Substitutions in a nanobody against a DUF4411 family protein

The target is a DUF4411 family protein from Pseudomonadota.

Target sequence: MHLLDANVLITAHNLYYPIGRFPEFWDWLVHMGNTGEIKIPLEILEEITEGSEIGRWLSEGDNYESLRLDEEVDPALVQAVIEKYAPDLNDAEIIEIGRDPFLIAYAMAQPADRIVVTVEASKPSAKRANRRIPDVCKDLGVEWCNSFEMMNALNFTTGWRARV

Starting nanobody, numbered sequentially rather than by an antibody scheme: EVQLVESGGGVVQPGRSLRLSCAASGFIFRHSVEHWVRQAPGKGLEWIGNIKYDGTTNYNPSLKSLVTISRDDSTNTLYLQMNSLRAEDTAIYYCARGFVFPYYAFVLGYWGKGTLVTVSS

Structure prediction before any mutation:
């Protein structure tokens, strides 16, 4: 199961696969959500503005339900992730980190079966709230990949419908 | 923008019941998880419970017999029913969207302004 960060959708729409121009990619995401191979945690979905183009797309048909991870996060795992950033985060640092600890915590709940998908690059020198998702995942033994590695692993092509 | 507005607070006598409301806007309410949290004077935040998008509720075990959480997706409204109120139930009551930890929900700004409930003779 691939767990998406909100920036995966935002970057895909803004830079690679605009929703109105590449329906094959967005329909594929919904298909993979329905098979359970791609999911988005509720706390990540709640960051998406209702009036945004991604938010409007999620409101169409069953798109939101297809991609929603129907699971409650374990609060103890969220706390364990937060502690990998720093033992004493302040309010500004918590705002900067946002909901990333929830994404990683859902992956920690089933580390053999779940992979975090992020647009962030590793930066081992970053500290505290500036720590990158890949580096925090590494400290916790959590698998991660970028969106292109996900598409390769799940065999996305524009002809994907003919293969299923 | 996300907005949560609590109402229904006030002064009530011990043993009475009170229903609080939370009006929500700026997000897809029907897909959200909503929480009630309270803060007594000079105390920390206390989680009351939540309600999921499928209507499933979870309660703080110490409050489970005294409270009921409900939602109305047609009006984007969250409710807290409180029964047999005691002086120790005097607090500011907040609704919050999608939090796991009260402190993080406060810091991330997904809180209402709160409504004061005073339980007094």
């Amino acid at each position: 199961m691939h767990l998406l960060d909100a920036n995966v959708l935002i970057t895909a729409h803004n830079l690679y696969y605009p929703i109105g121009r590449f329906p094959e990619f967005w329909d594929w995401l919904v298909h993979m959500g329905n098979t359970g191979e791609i999911k988005i945690p509720l706390e990540i979905l709640e960051e998406i503005t209702e009036g945004s183009e991604i938010g409007r797309w999620l409101s169409e048909g069953d798109n939101y339900e297809s991609l929603r991870l129907d699971e409650e996060v374990d609060p103890a795992l969220v706390q364990a992730v937060i502690e990998k950033y720093a033992p004493d985060l302040n309010d500004a640092e918590i705002i900067e980190i946002g909901r990333d600890p929830f994404l990683i915590a859902y992956a920690m709940a089933q580390p053999a079966d779940r992979i975090v998908v992020t647009v962030e690059a590793s930066k081992p020198s970053a500290k505290r709230a500036n720590r990158r998702i890949p580096d925090v995942c590494k400290d916790l033994g959590v698998e991660w990949c970028n969106s292109f590695e996900m598409m390769n692993a799940l065999n996305f092509t524009t002809g994907w419908r003919a293969r299923v | 923008e996300v907005q949560l507005v609590e109402s229904g607070g006030g002064v009530v006598q011990p043993g009475r019941s009170l229903r609080l409301s939370c009006a929500a806007s700026g997000f897809i309410f029907r897909h959200s998880v909503e929480h009630w949290v309270r803060q007594a004077p000079g105390k920390g935040l206390e989680w009351i419970g939540n309600i999921k998008y499928d209507g499933t509720t979870n309660y703080n075990p110490s409050l489970k017999s005294l409270v009921t959480i409900s939602r109305d997706d047609s009006t984007n409204t969250l409710y807290l029913q409180m029964n047999s109120l005691r002086a120790e139930d005097t607090a500011i009551y907040y609704c919050a969207r999608g939090f796991v930890f009260p402190y993080y929900a406060f810091v991330l700004g997904y809180w209402g302004k709160g409504t004061l409930v005073t339980v007094s003779s």

All structures and outcomes here are a structural model's predictions, plausible but never measured.

Trial 1. What does L108->E, in the binder's CDR3, do to the starting design?

Result. Predicted affinity decreases, and the start remains the incumbent, the best design so far. Binder L108 lightly contacts target I94, I95, G98 and R99. Glutamate might seem a partner for that arginine, but a charge probably sits poorly beside the isoleucines. The variant cannot be placed reliably on the target, so its own contacts are unknown.

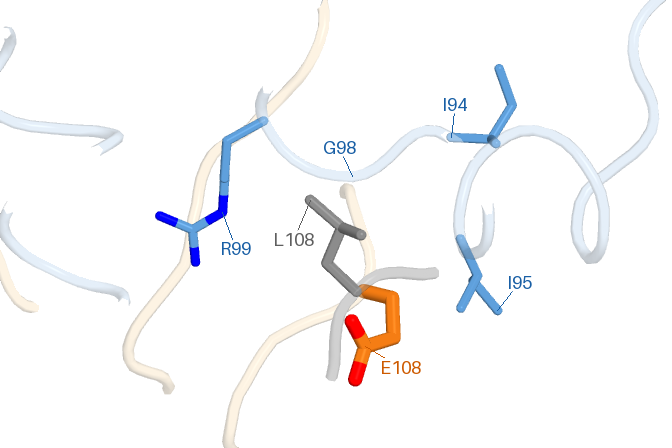
Binder L108->E near target I94, I95, G98 and R99, with the old side chain gray, the new one orange and target residues blue. Only one of the repeated predictions is pictured each time, with dashes for its possible hydrogen bonds; only those that persist from model to model count as bonds in the text.

Trial 2. How does the incumbent respond to Y104->F in CDR3?

Result. Predicted binding is weaker, so tyrosine stays. Binder Y104 rests against target I82 and I94. Phenylalanine keeps the ring that suits these nonpolar neighbors and drops only the hydroxyl, so the old contacts do not explain the loss, and the new ones are uncertain.

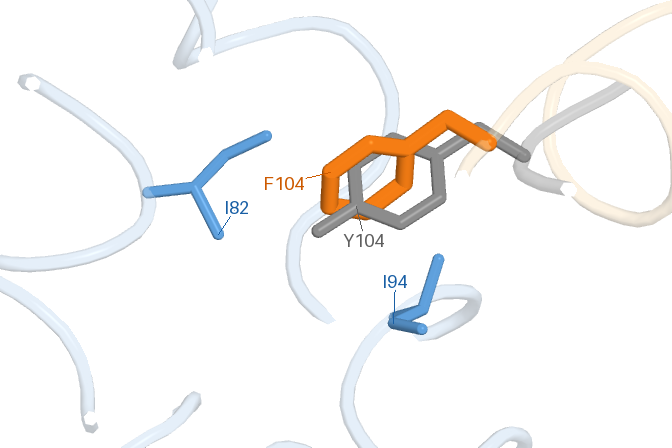
Binder Y104->F beside target I82 and I94.

Trial 3. What follows from combining R30->L in CDR1 with R97->N and G98->Y in CDR3?

Result. Predicted affinity is far lower, and the set is dropped. In the incumbent, binder R97 lies against target E46 and hydrogen bonds to its backbone. Binder G98 skims target E43, E46 and R99, while binder R30 just reaches target S59. Asparagine removes a positive charge close to target R99 but may be too short to keep the hydrogen bond, and tyrosine may not fit where glycine does. No dependable complex emerges, and the three effects cannot be separated.

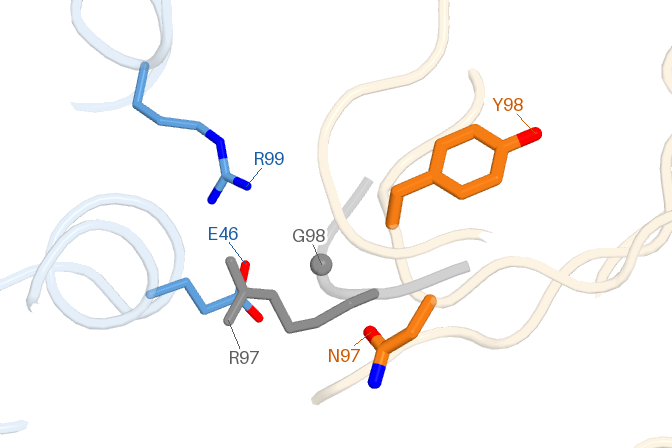
Binder R97->N and G98->Y with target E46 and R99.

Trial 4. How does L108->F, which puts an aromatic ring in CDR3, compare with the incumbent?

Result. Its predicted binding is weaker, and leucine is retained. Phenylalanine is nonpolar, like target I94 and I95, yet the variant's placement is unresolved. Since glutamate also loses here, the site beside target G98 and R99 may be sensitive to shape as well as polarity.

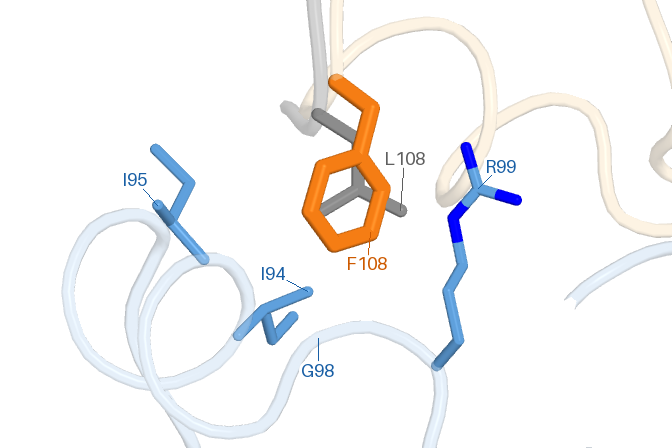
Binder L108->F near target I94, I95, G98 and R99.

Trial 5. Suppose CDR3 takes Y104->F, V107->F and L108->I together. What happens?

Result. Predicted affinity decreases, leaving the incumbent in place. Binder V107 sits against target D91, I94 and I95, and binder Y104 and L108 also reach target I94. An added ring and a differently branched chain could crowd this shared patch, though the new contacts are unknown. Y104->F is unfavorable alone, so the other two cannot be judged.

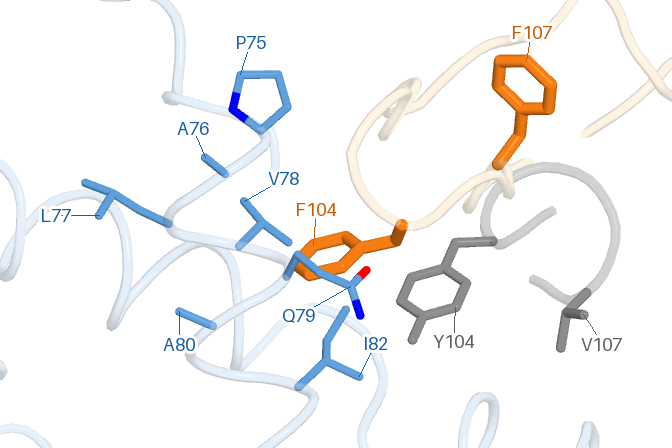
Binder Y104->F and V107->F, overlaid on the incumbent's pose, near target P75, V78, Q79 and I82.

Trial 6. What is the effect of H31->R in CDR1?

Result. The variant has lower predicted affinity, so histidine remains. Binder H31 leans on target Y64 and E65. Arginine could in principle pair with the glutamate, but no trustworthy complex supports that. A compact ring may suit this surface better than a long, flexible chain.

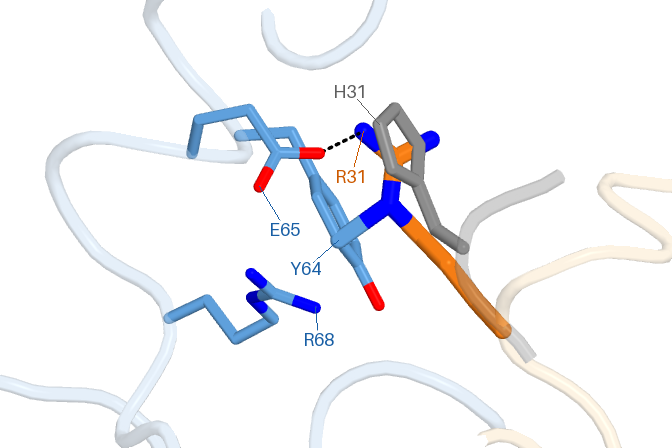
Binder H31->R with target Y64, E65 and R68.

Trial 7. Each loop takes one substitution: I28->T in CDR1, K52->R in CDR2 and V100->L in CDR3. How does this variant fare?

Result. Predicted binding is weaker, and the incumbent stands. Before the change, binder I28 contacts target E50 and Y64, binder K52 forms a salt bridge with target E72, and binder V100 meets target P75 and F102. Threonine offers less nonpolar surface, arginine reshapes the charged tip and leucine adds bulk. Any of these could matter, and the variant's geometry is too uncertain to choose among them.

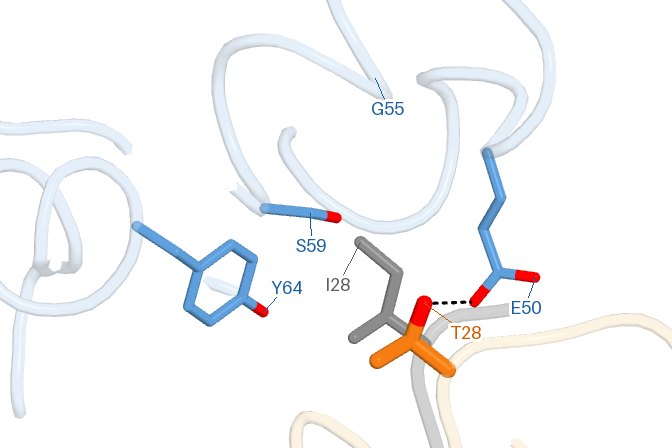
Binder I28->T near target E50, G55, S59 and Y64.

Trial 8. What does K52->L in CDR2 do on its own?

Result. Predicted affinity is lower, and lysine is kept. However the variant sits, which is unclear, uncharged leucine cannot form the salt bridge to target E72. Losing that charge pair is the likeliest cause.

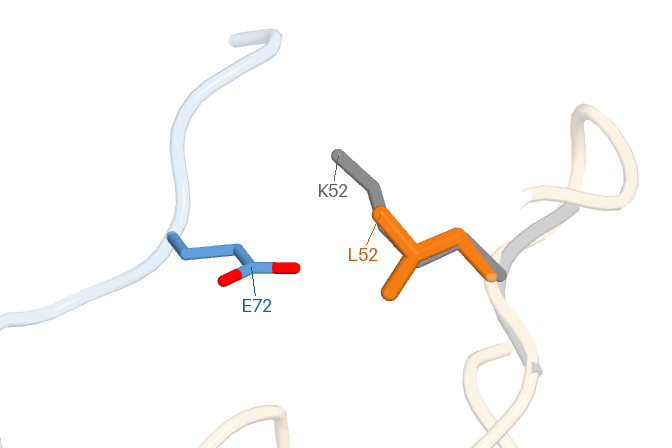
Binder K52->L, overlaid on the incumbent's pose, beside target E72.

Trial 9. How does F29->S in CDR1 change the prediction?

Result. Predicted affinity increases greatly, and this variant becomes the incumbent. Binder F29 has no consistent target contact, whereas S29 sits against target Y64 and hydrogen bonds to it. The nanobody also shifts. Its framework residue V2 now meets target T49, its G26 makes a backbone-to-backbone hydrogen bond with target E50, and its I28 reaches target I48. In exchange, binder H31, V33 and Y53 lose contact with target Y64, L42 and R68, respectively.

The small polar side chain probably lets CDR1 settle along the target's loop while supplying a hydrogen bond of its own. Shrinking one residue can thus alter contacts well beyond its immediate neighbors.

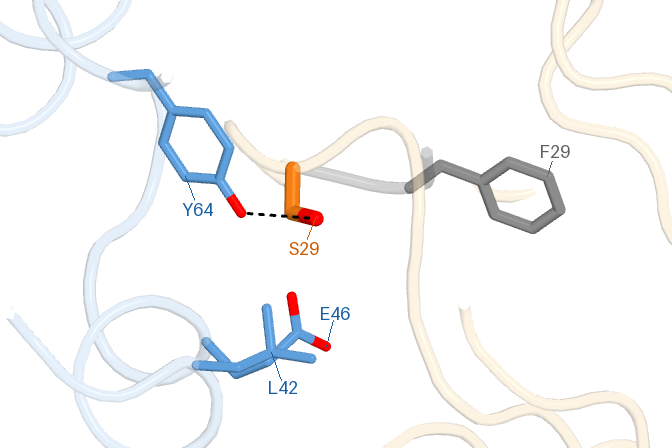
Binder F29->S, with the previous binder overlaid on the new pose, near target L42, E46 and Y64.

Trial 10. With S29 in place, what comes of R97->Y, F101->M and V107->F, all in CDR3?

Result. Predicted binding is much weaker, so the combination is set aside. In the shifted incumbent, binder R97 forms a salt bridge with target E46. Binder F101 nestles among target V73, P75, V78 and F102, and binder V107 touches target I94 and I95. Tyrosine cannot replace arginine's charge, and a ring at 107 may be too bulky. Both explanations are tentative, since neither substitution is isolated and the new interface is undefined.

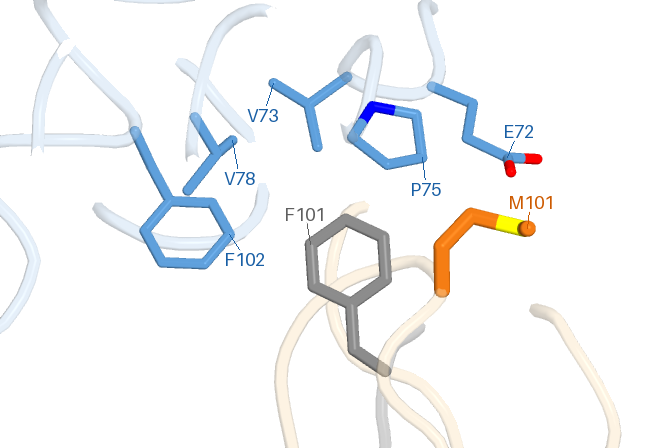
Binder F101->M, overlaid on the incumbent's pose, with target E72, V73, P75, V78 and F102.

Trial 11. What about S32->F in CDR1, K52->R in CDR2 and Y104->F in CDR3?

Result. Predicted affinity decreases sharply, and none is carried forward. Binder S32 hydrogen bonds to target E46, which a phenylalanine side chain cannot do. The other substitutions alter binder K52, still paired with target E72, and binder Y104, now against target V78, I94 and F102. Putting a bulky ring beside target E46 plausibly costs something, but the variant has no reliable placement, and Y104->F has already lost on its own in the starting design.

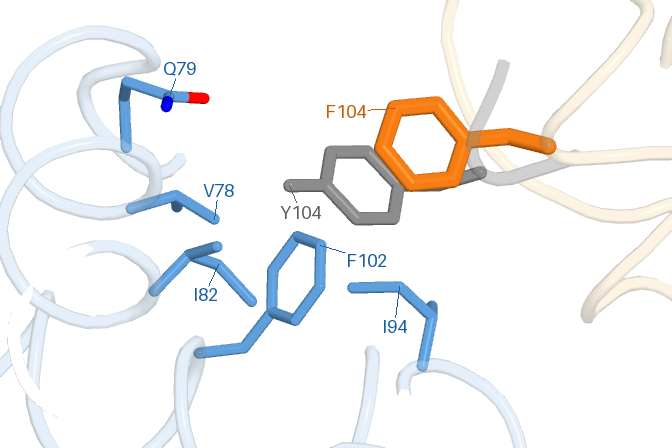
Binder Y104->F, overlaid on the incumbent's pose, with target V78, Q79, I82, I94 and F102.

Trial 12. How do V100->L, F101->M and Y103->F act together in CDR3?

Result. Predicted binding is stronger, and all three join S29 in the new incumbent. Binder L100 contacts target E72, as valine does. Binder M101 keeps target P75, V78 and F102 but gives up V73. Binder F103 only grazes target D91, losing tyrosine's hydrogen bond. Elsewhere, binder H31 regains target Y64 and binder L108 loses target I94.

These contacts do not readily explain the gain. Flexible methionine may fit the nonpolar patch more comfortably, and a hydrogen bond can be worth little if water easily replaces it, but the credit belongs to the set. Both V100->L and F101->M appear in earlier losing combinations, so a group's loss need not rule out its members.

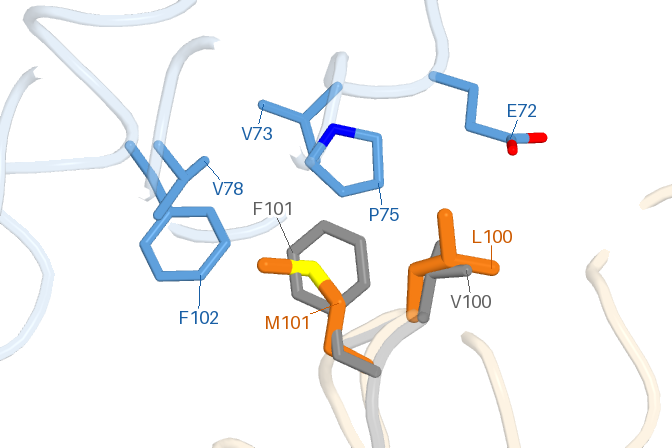
Binder F101->M and V100->L with target E72, V73, P75, V78 and F102.

Trial 13. What happens when K52->D and Y53->W in CDR2 accompany F99->Y in CDR3?

Result. Predicted affinity is much lower, and the incumbent holds. Aspartate replaces the salt-bridge partner of target E72 with a like charge, a probable penalty consistent with trial 8. Tryptophan adds bulk where binder Y53 meets target L42, and tyrosine adds a hydroxyl where binder F99 meets target E43, R99 and F102. The resulting contacts and each substitution's share are unknown.

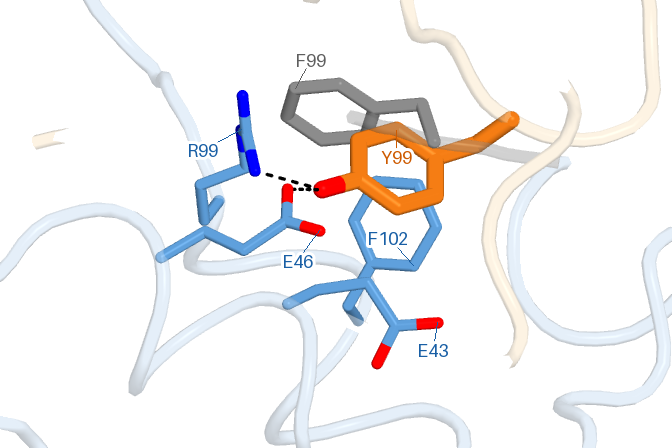
Binder F99->Y among target E43, E46, R99 and F102.

Trial 14. Where does Y104->V in CDR3 leave the design?

Result. It leaves predicted binding far weaker, so Y104 stays. In the incumbent, this tyrosine spans target V78, I82 and F102. Valine is nonpolar but probably too short to cover them, although its position cannot be pinned down. Taken with trial 2, this suggests that both the ring and its hydroxyl matter.

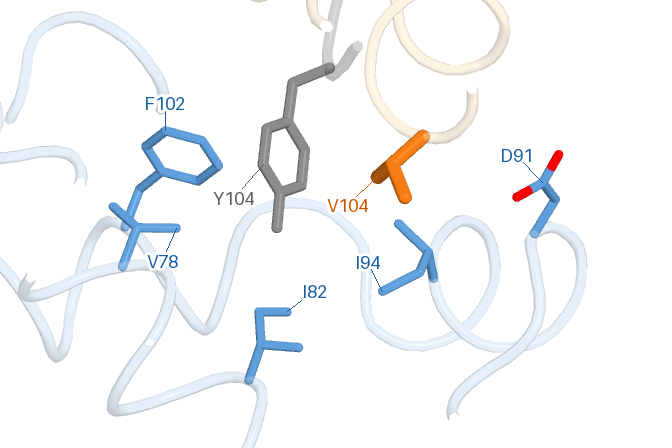
Binder Y104->V, overlaid on the incumbent's pose, with target V78, I82, D91, I94 and F102.

Trial 15. What is the combined effect of I28->L, S29->F and H31->Y in CDR1?

Result. Predicted affinity decreases steeply, and the variant is discarded. In the incumbent, binder I28 fits among target I48, T49, E50, G55 and L58. Binder S29 touches target E46 and hydrogen bonds to target Y64, while binder H31 contacts target L42 and hydrogen bonds to target Y64 and R68. Restoring phenylalanine reverses trial 9 and probably contributes to the loss. The other two may also disturb this close fit, but no reliable structure shows how.

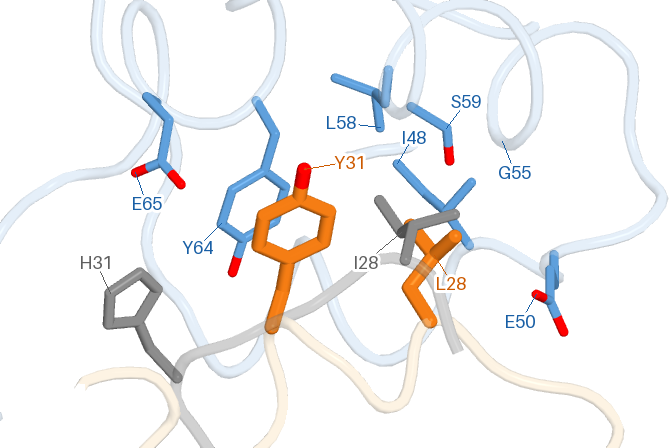
Binder I28->L and H31->Y near target I48, E50, G55, L58, Y64 and E65.

The best design overall comes from trial 12. It carries F29->S, V100->L, F101->M and Y103->F, its predicted affinity is far higher than the start's, and its interface is modelled with confidence.

Final sequence: EVQLVESGGGVVQPGRSLRLSCAASGFISRHSVEHWVRQAPGKGLEWIGNIKYDGTTNYNPSLKSLVTISRDDSTNTLYLQMNSLRAEDTAIYYCARGFLMPFYAFVLGYWGKGTLVTVSS

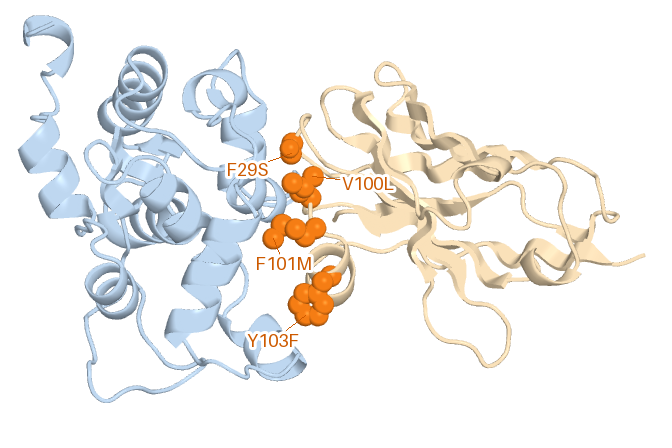
The final complex, with the target pale blue, the binder pale orange and the side chains that differ from the start as orange spheres.

Against this target, the predictions favor a CDR1 with small, polar S29 and compact H31 hydrogen bonding to target Y64, and nonpolar I28 tucked beside target I48 and L58. They also favor partners for the target's glutamates: binder K52 for target E72, and binder R97 and S32 for target E46. The case for binder I28, S32 and R97 rests on contacts and grouped substitutions only.

In CDR3, the favored design covers nonpolar target surface. Binder F99, M101 and Y104 gather around target F102, with the latter two also on target V78, while medium-sized aliphatic V107 and L108 meet target I95. Binder L100, M101 and F103 are supported as a set. The predictions argue against phenylalanine at binder position 29, arginine at 31, removing the positive charge at 52, trimming the tyrosine at 104, and glutamate or phenylalanine at 108.